Reshaping a minibinder, one swap at a time

Our target is an NADP-dependent oxidoreductase domain-containing protein.

Target sequence: MSTAERLHETDTVRILYGTAWKKERSARLTKLALGEGFRGIDTANQPKHYSESLVGAAVAEFLASGQGSRDDIFLQTKFTHVNGQSATDIPYDPNVPVAQQVDQSFNSSLEHLRTTYIDSYVLHGPSVGGPALGPKDWEVWRVMERLKKEGKVKSLGISNVPPKTLPFPLVAQYYK

Starting binder: MRRWDDPNGTEEDDERVIRFMLRLYRPLSRHLSRFGGPTLALNLDGDPDDGERTLSVTLTFPDPRDRRRFWRWLLRDLFR

Here is the predicted structure of the unmutated complex.
């Protein structure tokens, strides 16, 4: 099998279970998703919308059960600028330089997720909105690149905003 | 507005939703792999304070050329 064929085989889509808005149910729902066969989990270090530590607890329980190894799990998490955080619940010191904020947020994510590395680390939307990256976004990205070079992150990404959502009744109607 | 997260029936509903998401995985994976193998995050939920349930789809493309090709395909082929 050629190198090109091996690379093509590794370009398959990874489907992740999204954990936003799950709050106190985050551990149970993540455990259910892993039990049903999800092997990709998407979270963020953004307490406003995510319970990253509860996701980490569920992953740790799954690994301890022997149903899989860390290599079988694709963990995606995100850095979120101060403007995407709740003022009373920021998971890093907002008064230090942005580069330091990223390092603090990343180390917090490793602790929450109980892992030494992240499969995909994502900049959770630009700092000022819109499609272009500003100076603070480039500062964040450079730290993310360093984390990847150090072997702590396998891939990088950026998320602008999730697509417009569909109501659950539409999904339930389609199911039935 | 009825809340979808009723504790009395929630676990069966959650499992059904999760299985539905997994059934989307196989056909989506096959179609999306030609766009550089993006990550696809599916989230069926919303802000519980709003009482609405939503399906959020997040795609992450390592190469912006693949993102542009995906957009052309989505607007032309998926919505026909």
């Amino acid at each position: 099998m050629s190198t090109a064929e091996r690379l093509h085989e590794t370009d398959t889509v990874r489907i992740l279970y999204g954990t936003a808005w799950k709050k106190e149910r985050s551990a149970r729902l993540t455990k259910l998703a892993l039990g049903e066969g999800f092997r990709g989990i998407d979270t963020a270090n953004q307490p406003k919308h995510y319970s990253e530590s509860l996701v980490g607890a569920a992953v740790a329980e799954f690994l301890a059960s022997g149903q899989g190894s860390r290599d079988d799990i694709f963990l995606q998490t995100k850095f979120t600028h101060v403007n995407g955080q709740s003022a009373t619940d920021i998971p890093y010191d907002p008064n230090v330089p942005v580069a330091q904020q990223v390092d603090q947020s990343f180390n917090s994510s490793l602790e929450h997720l109980r892992t030494t590395y992240i499969d995909s680390y994502v900049l959770h939307g630009p700092s000022v909105g819109g499609p272009a990256l500003g100076p603070k976004d480039w500062e964040v990205w450079r730290v993310m690149e360093r984390l990847k070079k150090e072997g702590k992150v396998k891939s990088l990404g950026i998320s602008n905003v999730p697509p417009k959502t569909l109501p659950f009744p539409l999904v339930a109607q389609y199911y039935k | 507005m009825r809340r979808w997260d009723d504790p009395n029936g929630t676990e069966e509903d959650d499992e059904r939703v999760i299985r539905f998401m997994l059934r989307l995985y196989r056909p989506l994976s096959r179609h999306l792999s030609r766009f550089g193998g993006p990550t696809l995050a599916l989230n069926l939920d919303g802000d519980p304070d709003d009482g609405e349930r939503t399906l959020s789809v997040t795609l992450t493309f390592p190469d912006p050329r693949d993102r542009r090709r995906f957009w052309r395909w989505l607007l032309r082929d998926l919505f026909r």

Every structure and every change in binding you will meet here is a computational prediction, and none has been checked by measurement.

We begin in the binder's second strand, where our model suggests that Leu55→Phe does not affect recognition of the target. Neither side chain makes steady contact. As the pose shifts, binder Asp49 gains a salt bridge to target Lys23, while binder Thr39 loses its hydrogen bond to target Gln76. We keep leucine.

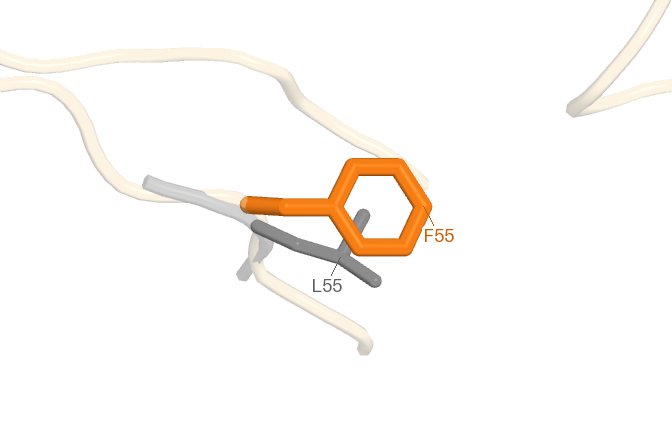
Leu55→Phe, with the old side chain gray and the new one orange; target residues would be blue, but none is close enough to draw. Only one of the repeated predictions is pictured each time, with dashes for its possible hydrogen bonds; the text follows the consensus of the predictions, so the two can differ.

Now Leu44→Phe, in the first strand: predicted binding improves over the parent sequence, our running best, so this variant takes its place. Both side chains merely graze target Lys22, and the shifted pose costs binder Leu40 its contact with target Ile15. The contacts don't explain the gain.

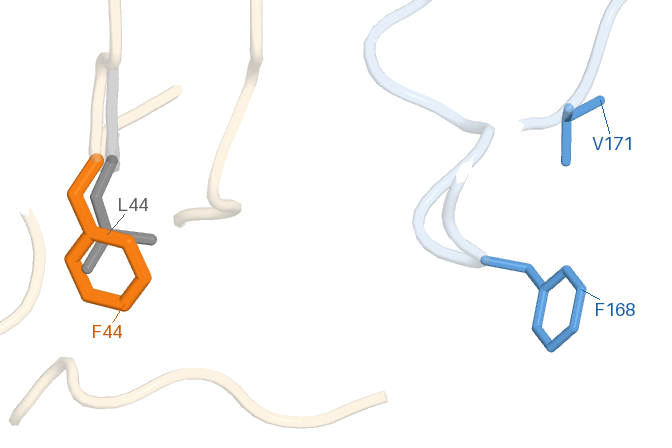
Leu44→Phe, with target Phe168 and Val171.

The computed affinity of the Asp5→Leu variant, set against the parent sequence, comes out behind. This loop position has no lasting contact with the target either way. The pose moves, and an exposed loop may prefer a charged residue, but that is a guess. Aspartate stays.

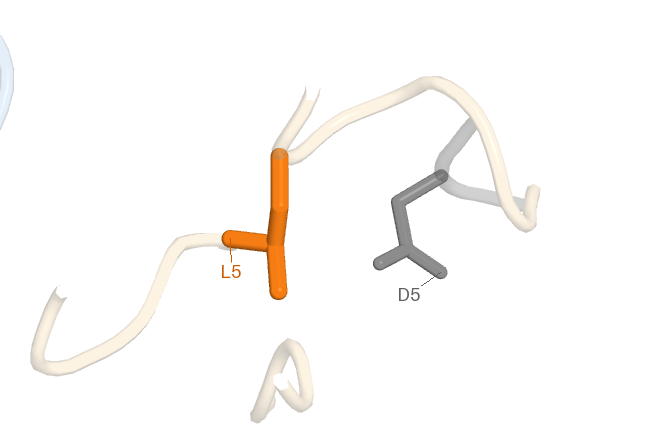
Asp5→Leu, with the old binder laid onto the new pose and no target residue in range.

If you make Glu11→Ile in the binder's first helix, predicted binding stays put. Glutamate only brushes target Arg28 and Leu32, and isoleucine does the same. Such a glancing contact seems to care little whether the side chain is charged or greasy, and we leave it alone.

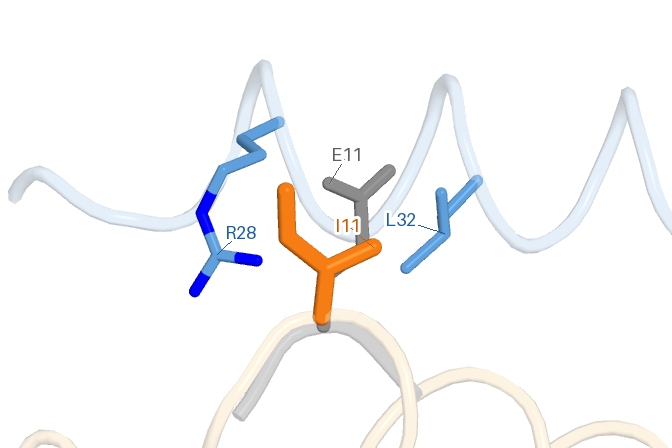
Glu11→Ile, with target Arg28 and Leu32.

As a result of Ala41→Val, in the first strand, modelled affinity increases. Alanine rests against target Asp42, and valine keeps that contact while also reaching target Leu16. Valine's branched side chain suits a strand, and the extra hydrophobic contact plausibly helps, even though binder Thr39 lets go of target Phe74 and Gln76. We carry this swap forward.

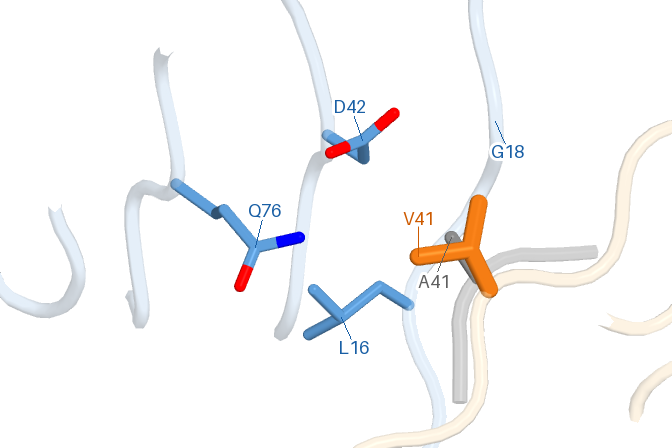
Ala41→Val, with target Leu16, Gly18, Asp42 and Gln76.

At the start of that strand, our model suggests that Pro38→Met leaves recognition unchanged. Both residues make a backbone hydrogen bond with target Arg14, and the longer side chain finds no steady partner. Elsewhere, binder Phe20 gains target Val171 and Ala172, while binder Tyr25 and Ser29 lose target Val13. The parent sequence stands.

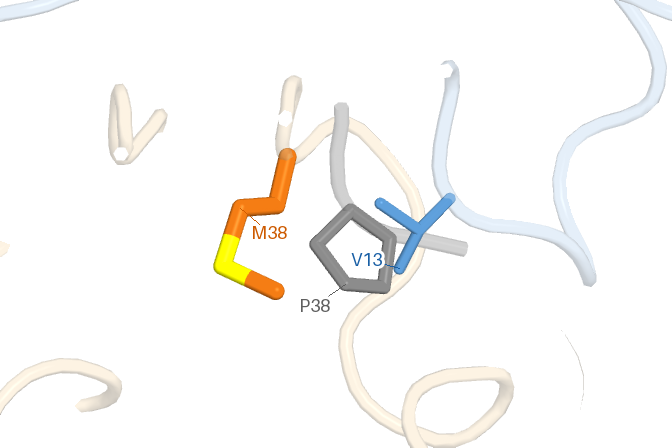
Pro38→Met, with target Val13.

Next door, Thr39→Phe: predicted binding deteriorates versus the parent sequence. Threonine lies against target Arg14 and Leu16. The ring keeps Arg14 and reaches target Phe74 and Tyr174, but gives up Leu16. I would infer that a compact side chain fits this spot better, and we keep threonine.

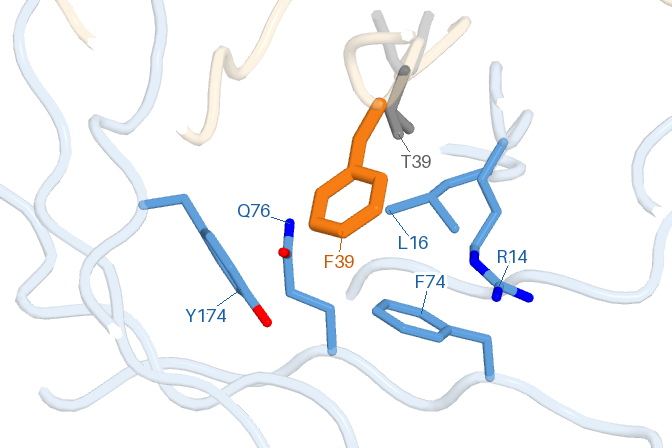
Thr39→Phe, with target Arg14, Leu16, Phe74, Gln76 and Tyr174.

The predicted affinity of the Phe35→Ser variant comes out far behind, so we drop it. Neither residue, in the binder's first helix, holds on to the target. Yet the pose shifts, and two hydrogen bonds disappear: binder Tyr25 to target Val13, and binder Pro38 to target Arg14. Perhaps the ring supports the binder's own fold, a job too big for a small polar serine.

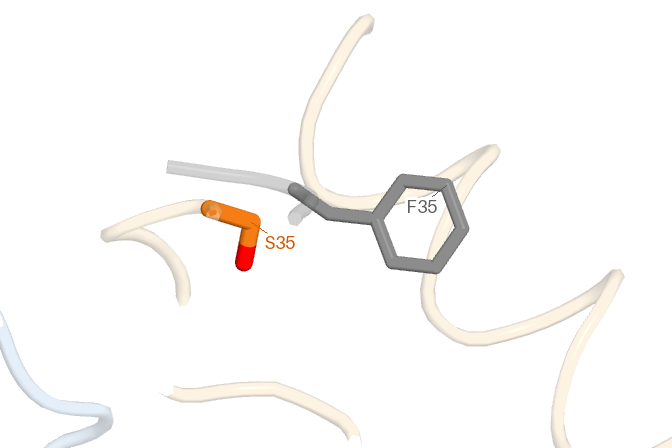
Phe35→Ser, with no target residue near enough to show.

If you make Leu40→Tyr in the first strand, modelled binding goes down sharply. Leucine touches target Val13 and forms backbone hydrogen bonds with target Arg14 and Leu16. Tyrosine keeps all that and adds packing against target Arg14 and Ile15, although binder Trp71 loses target Leu170. These contacts hardly explain so large a drop; the bulky ring or its hydroxyl may be hard to accommodate. Leucine stays.

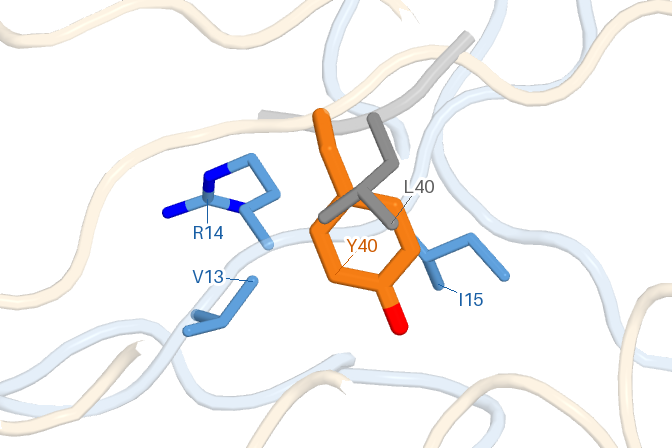
Leu40→Tyr, with target Val13, Arg14 and Ile15.

With Ser29→Arg, in the first helix, computed affinity holds. Both residues lean on target Val13, and the new positive charge gains no salt bridge with the target. Length and charge apparently buy nothing here, so we keep serine.

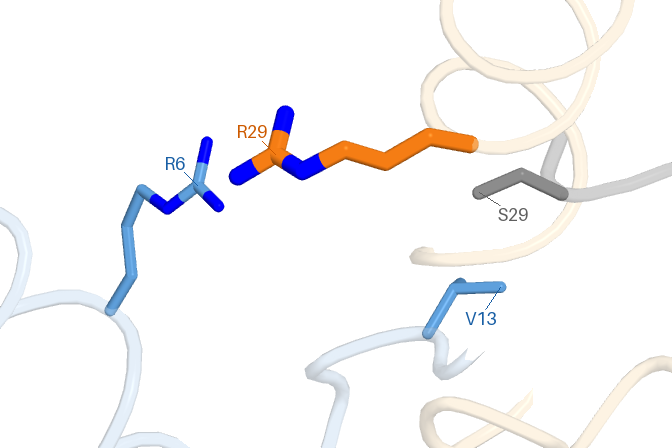
Ser29→Arg, with target Arg6 and Val13.

One turn back along the helix, our model suggests that Tyr25→Phe makes no real difference to recognition. Tyrosine hydrogen-bonds to the backbone of target Val13 and sits against target Ile15. Without the hydroxyl, that bond is gone and the ring only skims Ile15. The bond therefore looks dispensable, but the parent sequence is unchanged.

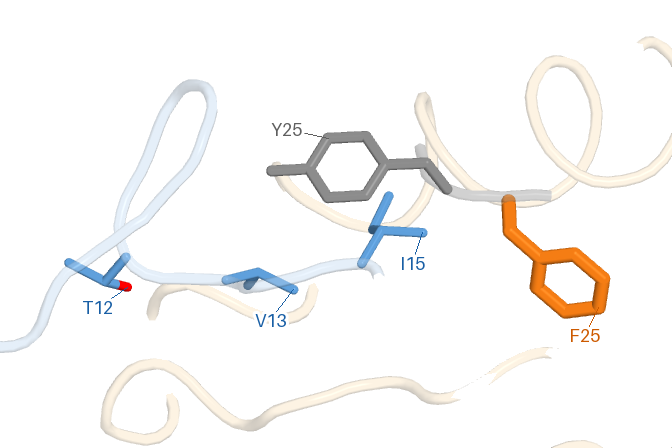
Tyr25→Phe, with target Thr12, Val13 and Ile15.

At the same position, Tyr25→Ala: predicted binding improves, and this becomes the parent sequence. Alanine also gives up the hydrogen bond, yet still nestles against target Ile15. The pose shifts, bringing binder Ser29 onto Ile15 and binder Arg67 onto target Pro163, while a few other contacts lapse. Since removing only the hydroxyl is neutral, the likely benefit is losing the ring, which may let the helix settle more comfortably.

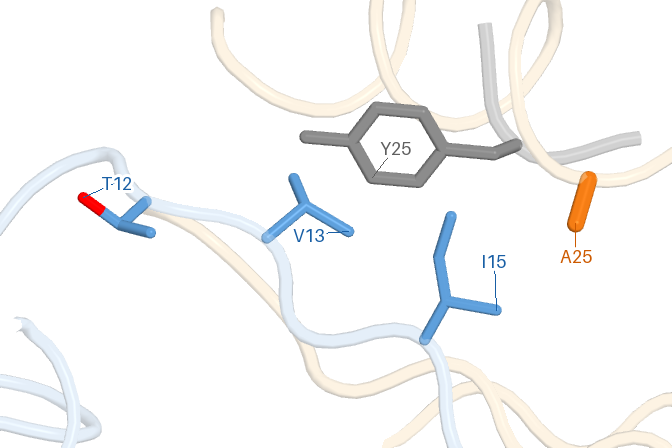
Tyr25→Ala, with target Thr12, Val13 and Ile15.

Over in the second helix, the modelled affinity of the Arg67→Val variant comes out behind. Arginine lies against target Pro163, whereas valine, in a shifted pose, meets target Val161 instead. A long, flexible side chain may suit this target loop better, and valine is also a poor helix former. We keep arginine.

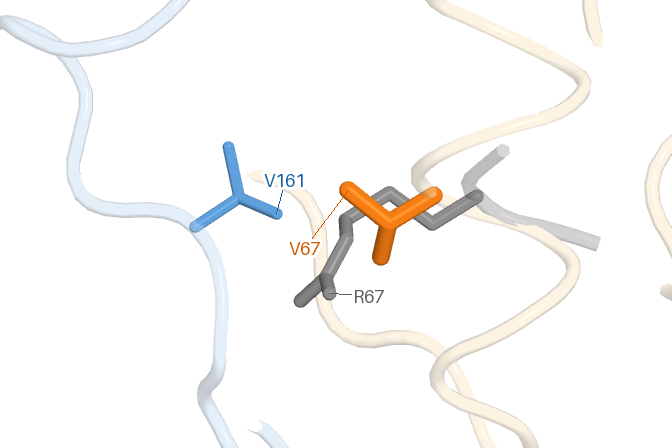
Arg67→Val, with the old binder laid onto the new pose and target Val161 drawn.

If you make Asn8→Asp, in the loop before the first helix, predicted binding stays about level. You might expect a negative charge to attract target Arg28, which asparagine just brushes, but aspartate makes no steady contact at all. We don't take the swap.

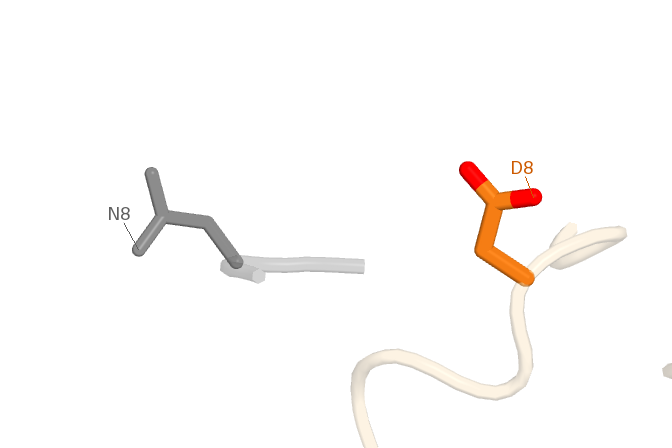
Asn8→Asp, with the old binder laid onto the new pose and no target residue close by.

As a result of Pro38→Met, now made with Ala25 in place, computed affinity increases, and we keep it. The backbone bond to target Arg14 remains, and this time methionine reaches the hydrophobic side chain of target Leu156. Binder Val17 also gains target Tyr175, and binder Ser29 hydrogen-bonds to the backbone of target Val13. The earlier, neutral attempt differs only in having Tyr25, so trimming that residue probably permits a pose in which methionine has something to grip.

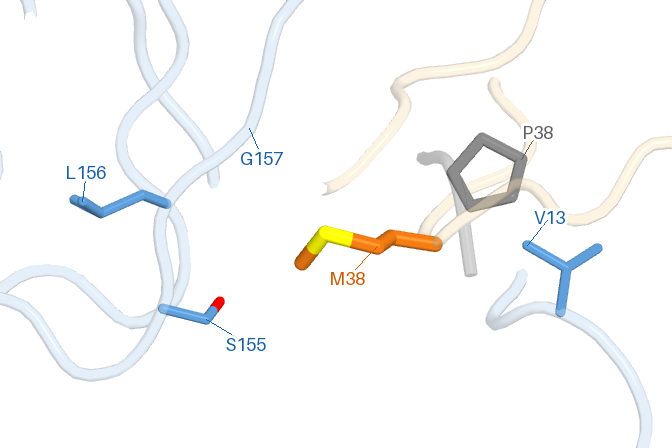
Pro38→Met, with the old binder laid onto the new pose and target Val13, Ser155, Leu156 and Gly157 drawn.

On this parent sequence, our model suggests that Thr39→Phe hinders recognition of the target. Threonine now touches target Leu16, Phe74 and Gln76 and hydrogen-bonds to Gln76, while phenylalanine touches only target Arg14 and Phe74. Binder Leu55 also loses its backbone bond with target Leu166. Both attempts at this swap forfeit Leu16, which strengthens the case that the ring fits poorly. Threonine stays.

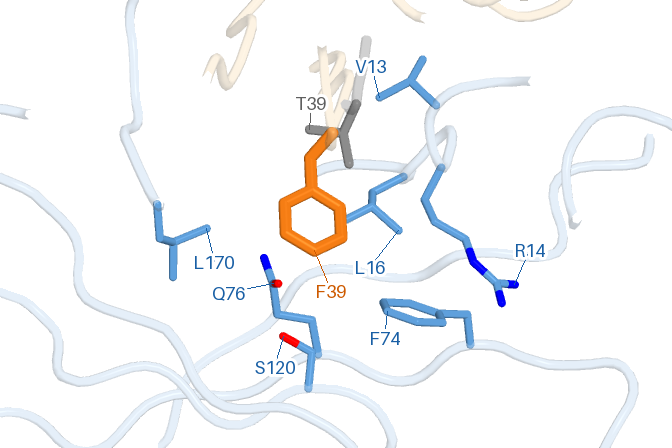
Thr39→Phe, with the old binder laid onto the new pose and target Val13, Arg14, Leu16, Phe74, Gln76, Ser120 and Leu170 drawn.

Our best design, then, is Tyr25→Ala + Pro38→Met + Ala41→Val + Leu44→Phe. It is predicted to bind far better than the starting binder, and its interface is modelled with confidence.

Final binder: MRRWDDPNGTEEDDERVIRFMLRLARPLSRHLSRFGGMTLVLNFDGDPDDGERTLSVTLTFPDPRDRRRFWRWLLRDLFR

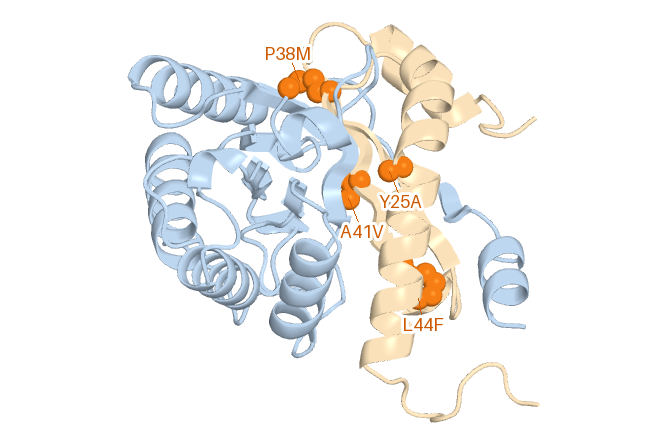
The final complex, with the target pale blue, the binder pale orange and the changed side chains as orange spheres.

So what does this target want? The predictions favor a binder strand that pairs, through the backbones of Met38, Leu40 and Leu42, with target Arg14, Leu16 and Gly18. Along it they favor a flexible hydrophobic residue at 38 to reach target Leu156, compact threonine at 39, leucine at 40, valine at 41 against target Leu16, and, for unclear reasons, phenylalanine at 44.

In the first helix, they favor a small residue at 25 facing target Ile15. Other contacts are modelled but never tested by a swap. Binder Ile18, Met21 and Leu22 provide hydrophobic packing around target Phe38, while binder Asp14 forms salt bridges with target Arg25 and Arg28, and binder Arg19 with target Glu36. The binder's second strand pairs with target Ile158, Lys164 and Leu166, and binder Phe70 and Trp73 cover target Val161.

The predictions argue against the aromatic rings tried at binder positions 39 and 40, against valine in place of Arg67, and against assuming that Phe35 or Asp5 is expendable just because it makes no steady contact with the target. And they favor retrying a neutral swap once the binder around it has changed.